# Designing a nanobody against endoribonuclease YbeY

The binder covers a surface of endoribonuclease YbeY, from Bacillota, made of several strands, part of a helix and neighbouring loops, with a mix of nonpolar and charged side chains. Every structure here is modelled, and every verdict on binding is a prediction rather than a measurement.

Target sequence: MEIMISYSDQKYCNEETEQLILKVLKKGAELQKLPEDAELGVLICGAERIHELNRDYRGIDAPTDVLSFALNEGEDYIPEEEKALGDIILNIDRAKEQAHMYGHSEEREMAYLSVHGFLHILGYDHYEAEEKKEMRKAEEDILGACGLQRVVTEGKIERKENETGEING

Starting nanobody: QVQLVESGGGLVQAGGSLRLSCAASGSTSSLYRMGWYRQAPGKERELVAAITLILGFPYYADSVKGRFTISRDNAKNTVYLQMNSLKPEDTAVYYCAANDLLEGKTYWGQGTQVTVSS

Folding the sequences together gives this model.
Amino acid sequence: MEIMISYSDQKYCNEETEQLILKVLKKGAELQKLPEDAELGVLICGAERIHELNRDYRGIDAPTDVLSFALNEGEDYIPEEEKALGDIILNIDRAKEQAHMYGHSEEREMAYLSVHGFLHILGYDHYEAEEKKEMRKAEEDILGACGLQRVVTEGKIERKENETGEING
Amino acid sequence: QVQLVESGGGLVQAGGSLRLSCAASGSTSSLYRMGWYRQAPGKERELVAAITLILGFPYYADSVKGRFTISRDNAKNTVYLQMNSLKPEDTAVYYCAANDLLEGKTYWGQGTQVTVSS
Repeated sequence: MEIMISYSDQKYCNEETEQLILKVLKKGAELQKLPEDAELGVLICGAERIHELNRDYRGIDAPTDVLSFALNEGEDYIPEEEKALGDIILNIDRAKEQAHMYGHSEEREMAYLSVHGFLHILGYDHYEAEEKKEMRKAEEDILGACGLQRVVTEGKIERKENETGEING
Repeated sequence: QVQLVESGGGLVQAGGSLRLSCAASGSTSSLYRMGWYRQAPGKERELVAAITLILGFPYYADSVKGRFTISRDNAKNTVYLQMNSLKPEDTAVYYCAANDLLEGKTYWGQGTQVTVSS
């Protein structure tokens, strides 16, 4: 899978973050059995940029932690081949904040949000209990294959079901 | 309501270059993608090139890769198609298109003729 990583501001440029995201998304593509020529965009940004995108594309006037836009939302320019999958928008500042809140490493949280957005692009959903179980399993399979298993830390806040701000289009 | 204003079409010799422009105006904040389609007489309209407006990720039809470049001006909601090494097979009406994700609509320009003489 070919992945293009972009930054809303040069201050977010970080080689370790970039390699982490490449690693988990390439592993995700392998486990989901995607074509080798599949393409994915990733924007690493802060609250201001993701707020604008959430407002403009989802009608929600608030920041969030991750957005994803599947290529087949709305009309599609791409021919019968499904090379381009879509875009993941990652609020890196919120990811770091959530890592401390949930007792995860920053690496684990950034990887989790990236994988979460990726699975939404593939059509995974978390509105019903069975779909949520399937999505969570897929998330942990990918993260586990990358050495980023969930770690429970005493005294940390557990993630609430509705705190991930991903909105399916 | 989105309006697309195209410019830059014309007659050019084979091997020549031409630059198309498409400016979007109106309610443009939810446009996700802009691009160019072309239609030769008696043929289906086909995608030539597109660019996503969030990441600026370009896509090209195989027939134009390496010869055509799509780009955008973020400040002006304008996309450009630089067409180099033009061939008679590139002769077509070129249409600008913009996809609005929130409205679920595609907007089309009126088209501009590109004619490549041998």

Residues are numbered sequentially along each chain, not by an antibody scheme. Each round mutates the running best, and its mutations are carried forward only if the variant is predicted to bind better.

1. Would you expect R to A at position 33, in CDR1, to destabilise the complex? No, the complex is predicted to be stabilised, and this variant becomes the running best. Arginine rests against the target's L71, which alanine only grazes. Next door, however, the binder's Y32 gains hydrogen bonds to the backbone of the target's F69 and D87. Removing the long, charged side chain may give its neighbour room to settle.

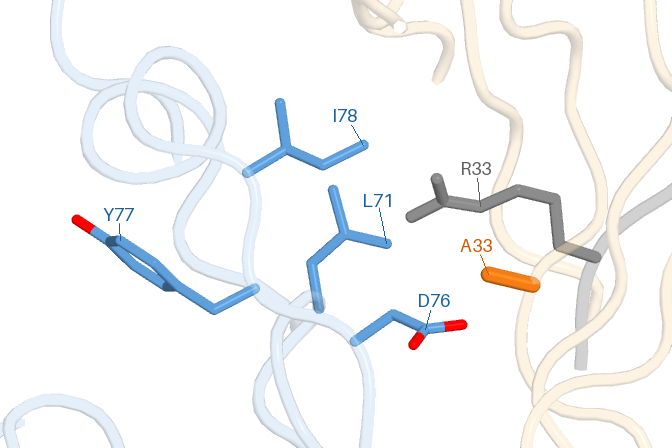
R to A at position 33, with the old side chain in gray, the new one in orange, and the target's L71, D76, Y77 and I78 in blue. Dashes in these pictures mark polar contacts in a single prediction; the text goes by what most predictions agree on, which may be fewer bonds.

2. Which way does affinity move with Y to K at position 59, in CDR2? Sharply downward, in the prediction, so tyrosine stays. Its ring lies against the target's E39, L71 and A84, and it hydrogen-bonds to the backbone of G86. Lysine offers only a salt bridge to E39, and the binder's Y32 loses its new hydrogen bonds. A charge pair seems a poor substitute for the ring's packing.

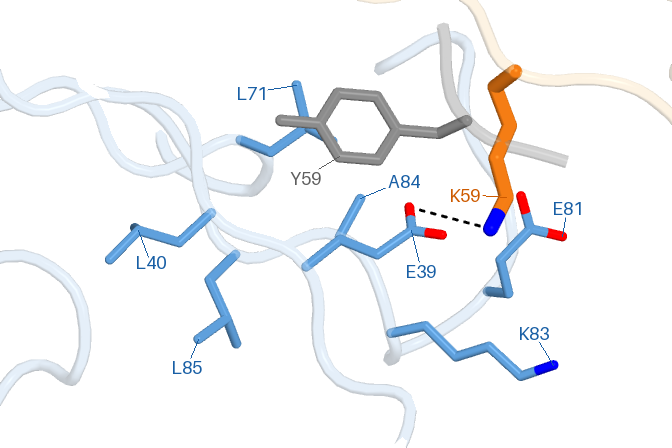
Y to K at position 59, near the target's E39, L71 and A84.

3. Will L to V at position 55, in CDR2, let the binder engage the target more strongly? No, it is predicted to bind about as strongly, and the running best stands. Valine keeps leucine's contacts with the target's G41, V42 and D87 and trades L43 for M4. Elsewhere, new packing may offset hydrogen bonds lost by the binder's Y32 and T52.

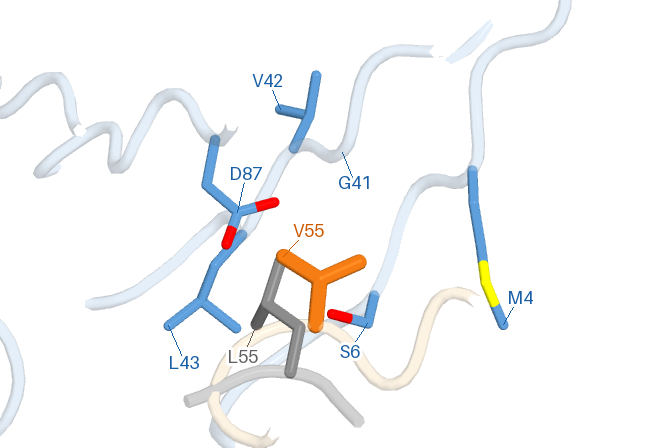
L to V at position 55, near the target's M4, G41, V42, L43 and D87.

4. Is the effect of L to S at position 55 on affinity positive, negative or null? The predicted effect is negative, so serine is dropped. It touches the target's G41 and hydrogen-bonds to D87, but gives up V42 and L43, while the binder's T52 loses its hold on D87. This patch of strand probably prefers a nonpolar side chain.

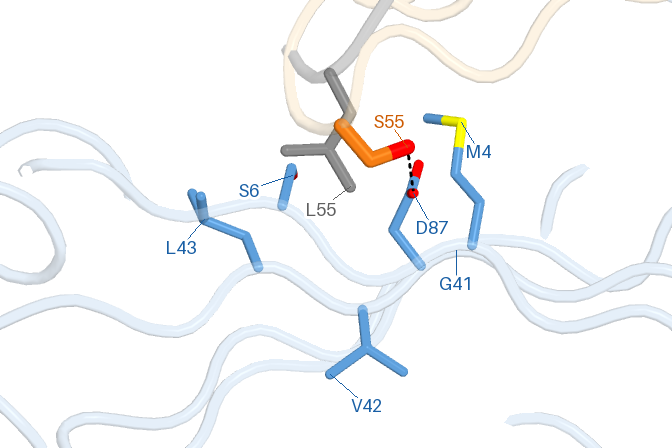
L to S at position 55, beside the target's G41, V42, L43 and D87.

5. Does pairing L to W at position 55 with G to F at position 104, in CDR3, improve or worsen binding? It greatly worsens predicted binding, and neither mutation is kept. Beforehand, leucine sits against the target's strands and glycine just brushes its G74 and E75. The variant cannot be placed reliably on the target, so contacts offer no explanation. Crowding by either large ring is a possibility.

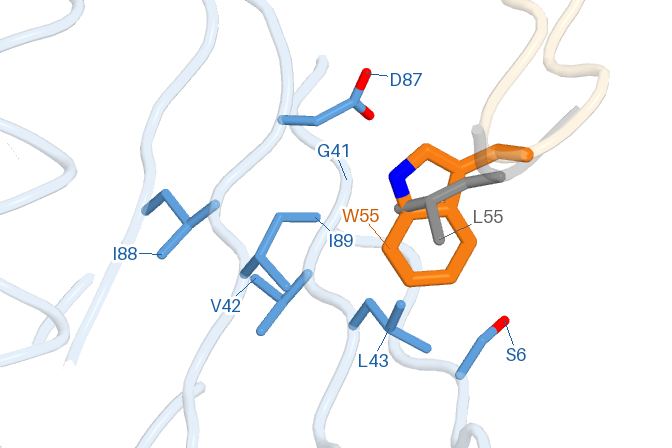
L to W at position 55, with the target's G41, V42, L43, D87 and I89.

6. Would S to G at position 30, in CDR1, be a gain or a loss for binding? Neither, according to the prediction, so serine remains. Both residues only skim the target's D56 and Y57, suggesting that this side chain contributes little.

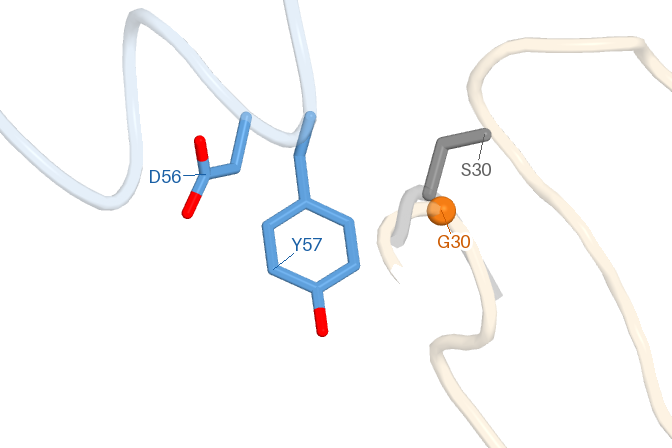
S to G at position 30, beside the target's D56 and Y57.

7. Would you expect Y to A at position 59, together with G to H at position 104, to destabilise the complex? Yes, it is predicted to be far less stable, and both mutations are discarded. Alanine loses tyrosine's packing and hydrogen bond, leaving a faint touch on the target's A84, and histidine finds no lasting partner. Losing the ring is a plausible cause, in line with round 2, but the two effects are not separated.

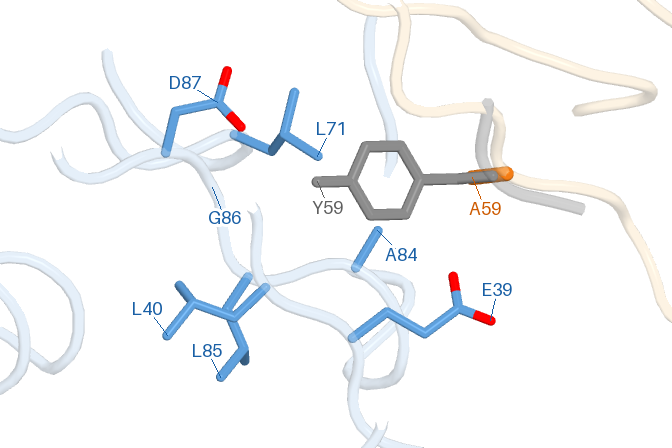
Y to A at position 59, near the target's E39, L71, A84 and G86.

8. Which way does affinity move with L to V at position 55 plus F to K at position 57, both in CDR2? Predicted affinity moves upward, and both join the running best. Valine keeps leucine's contacts. Where phenylalanine touches the target's M4 and G41, lysine lies along E2, M4 and L40 and forms salt bridges with E2 and E39. Since valine alone is neutral in round 3, lysine probably supplies the gain, its charged tip suiting these acidic strands.

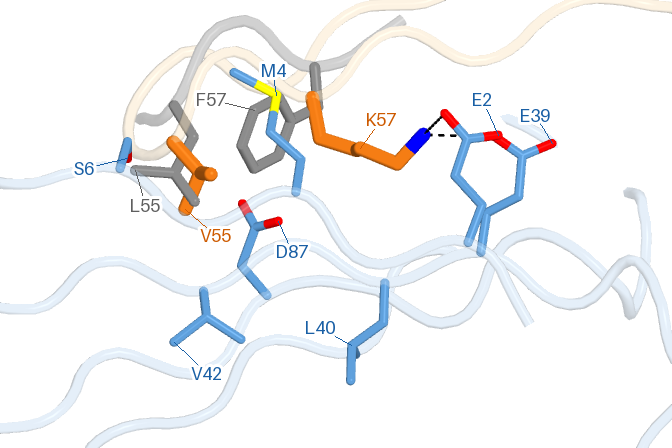
F to K at position 57 and L to V at position 55, with the target's E2, M4, E39, L40, V42 and D87.

9. Will L to Q at position 31, in CDR1, with K to A at position 57 let the binder engage more strongly? No, less strongly in the model, so neither is retained. Glutamine leans on the target's Y57, replacing a hydrogen bond from the binder's backbone. Alanine reaches only the target's M4, and the salt bridges vanish. The whole binder also shifts, its Y32 losing contacts, and either mutation could be responsible.

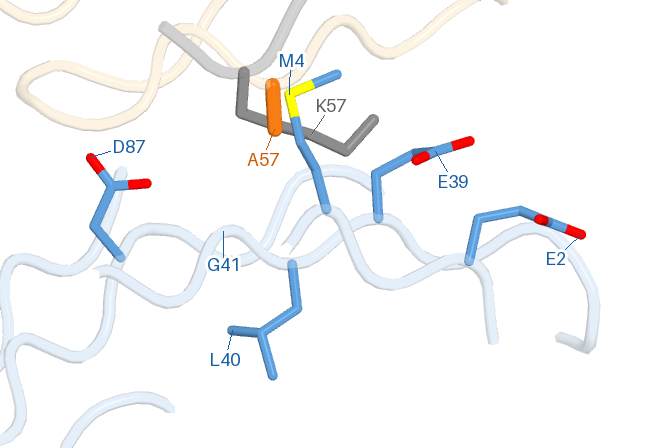
K to A at position 57, near the target's E2, M4 and E39.

10. Is the effect of A to F at position 33 on affinity positive, negative or null? Positive, as computed, giving a new running best. Alanine by now touches the target's I78, while phenylalanine spans both L71 and I78. The binder's T106 also gains a hydrogen bond to the target's D76. An uncharged ring seems to fit these nonpolar loop residues better than a small methyl group or a charged arginine.

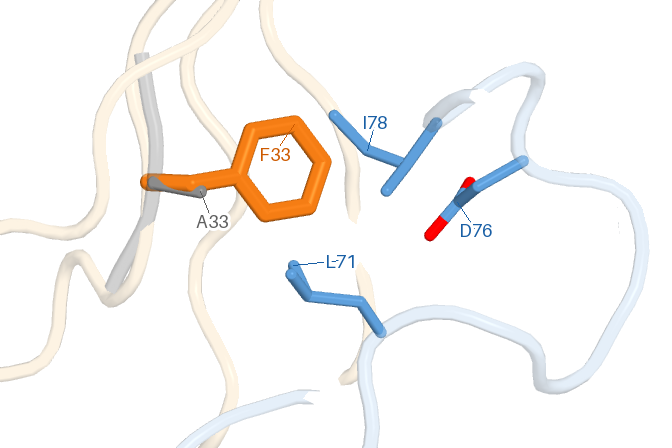
A to F at position 33, beside the target's L71, D76 and I78.

11. Can you tell whether F to R at position 33 with K to F at position 57 improves or worsens binding? It worsens predicted binding by a wide margin, and the running best is unchanged. Arginine keeps the target's L71 but loses I78, and phenylalanine covers the strands without forming salt bridges. The binder's Y32 also loses its hydrogen bonds to the target's backbone. Earlier rounds suggest that both reversals contribute.

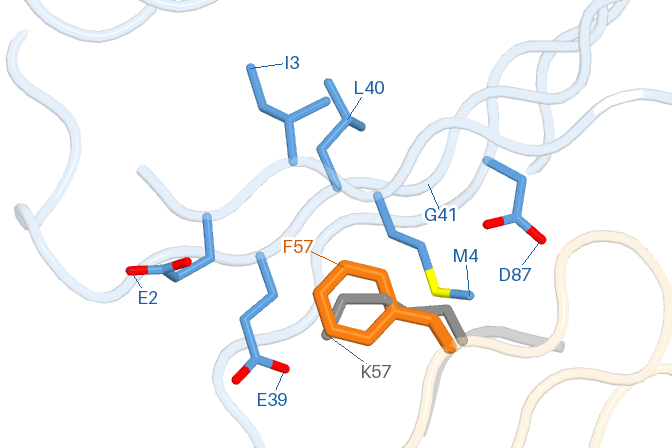
K to F at position 57, near the target's E2, M4, E39 and L40.

12. Would S to D at position 29, in CDR1, with Y to L at position 59 be a gain or a loss for binding? A large predicted loss, so both are set aside. In the running best, serine hardly reaches the target's D56 and Y57, while tyrosine rests on E39, L71 and A84. The variant has no dependable modelled placement, so its contacts cannot show whether the added charge or the missing ring matters more.

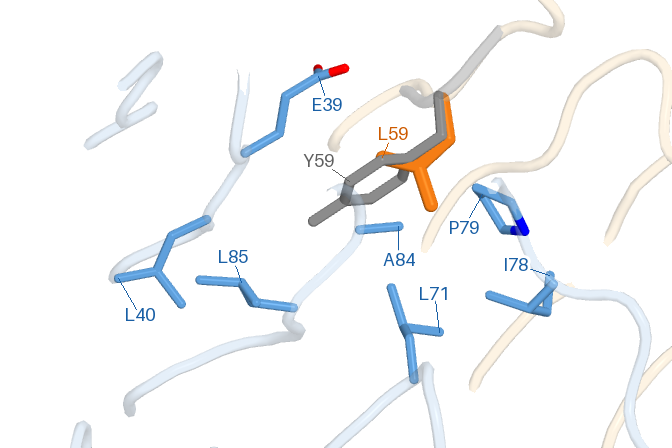
Y to L at position 59, laid onto the earlier design's pose, with the target's E39, L71 and A84.

13. Would you expect V to F at position 55 to destabilise the complex? Yes, the predicted destabilisation is large, and valine stays. Phenylalanine keeps valine's contacts and adds the target's M4, S6 and I89, but the binder's T52 loses its packing on the target's L71 and D87 and its hydrogen bond to D87. The ring may prop CDR2 away from the surface, so touching more residues need not mean fitting better.

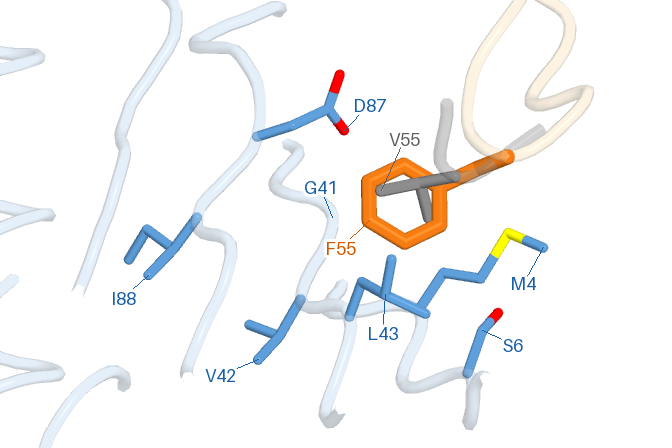
V to F at position 55, with the target's M4, S6, G41, V42, L43 and D87.

14. Which way does affinity move with F to Y at position 33? Predicted affinity stays about where it is, and phenylalanine is retained. Tyrosine still meets the target's L71 but no longer I78. The added hydroxyl appears to be tolerated, though the contacts do not explain why losing I78 costs so little.

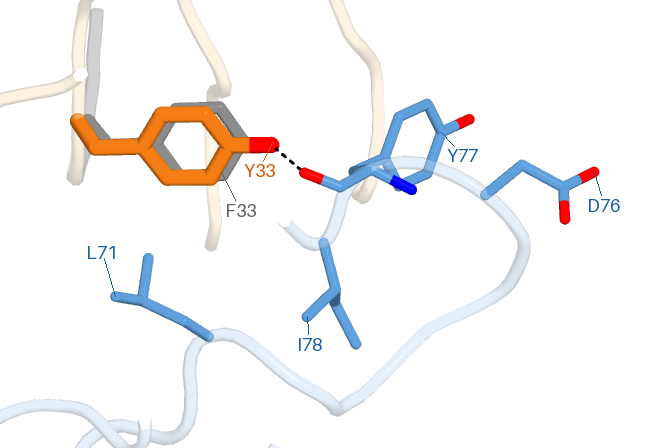
F to Y at position 33, near the target's L71, D76, Y77 and I78.

15. Will Y to I at position 59 let the binder engage more strongly? No, it is predicted to bind less strongly, so tyrosine remains. Isoleucine holds the target's L71 and A84 but misses E39, and the binder's T52 and K57 each lose some packing. Nonpolar character alone seems insufficient without tyrosine's reach and flat shape.

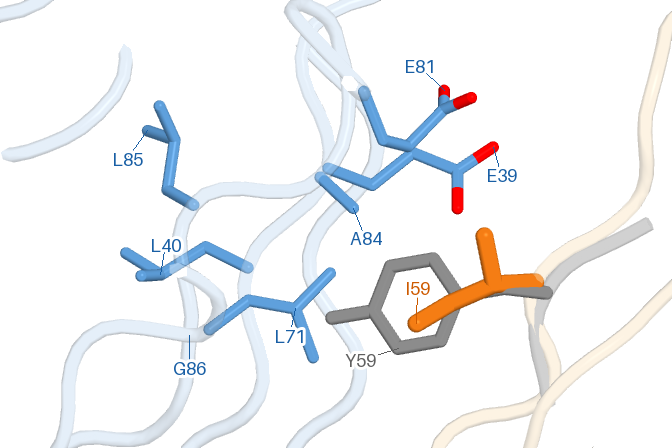
Y to I at position 59, beside the target's E39, L71 and A84.

The best design overall comes from round 10 and carries R to F at position 33, L to V at position 55 and F to K at position 57. It is predicted to bind far better than the starting nanobody, and its interface is modelled with confidence.

Final nanobody: QVQLVESGGGLVQAGGSLRLSCAASGSTSSLYFMGWYRQAPGKERELVAAITLIVGKPYYADSVKGRFTISRDNAKNTVYLQMNSLKPEDTAVYYCAANDLLEGKTYWGQGTQVTVSS

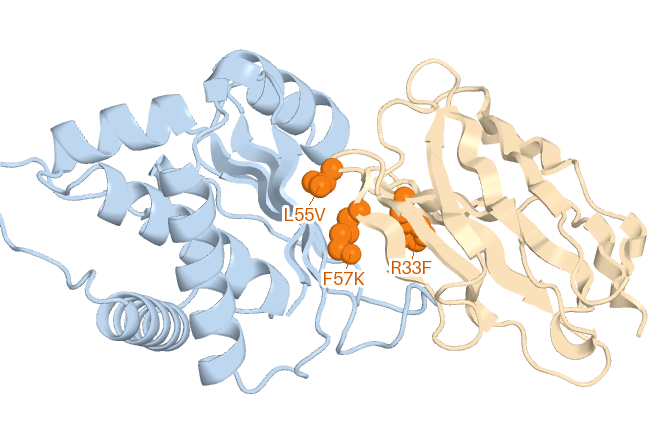
The final complex, with the target in pale blue, the binder in pale orange and the side chains that differ from the start as orange spheres.

What does this target want from a binder? The predictions favor an interface carried mainly by CDR1 and CDR2. They favor an aromatic ring at position 33 against the target's L71, a modest nonpolar side chain such as valine or leucine at 55, a lysine at 57 that reaches the target's E2 and E39, and tyrosine at 59. Around these, the binder's Y32 and T52 hydrogen-bond to the target's D87, and its I54 and L101 cover the target's Y57 and F69, though no round mutates those binder positions. The predictions argue against arginine at 33, serine or a bulky ring at 55, giving up the charge at 57, and replacing the tyrosine at 59.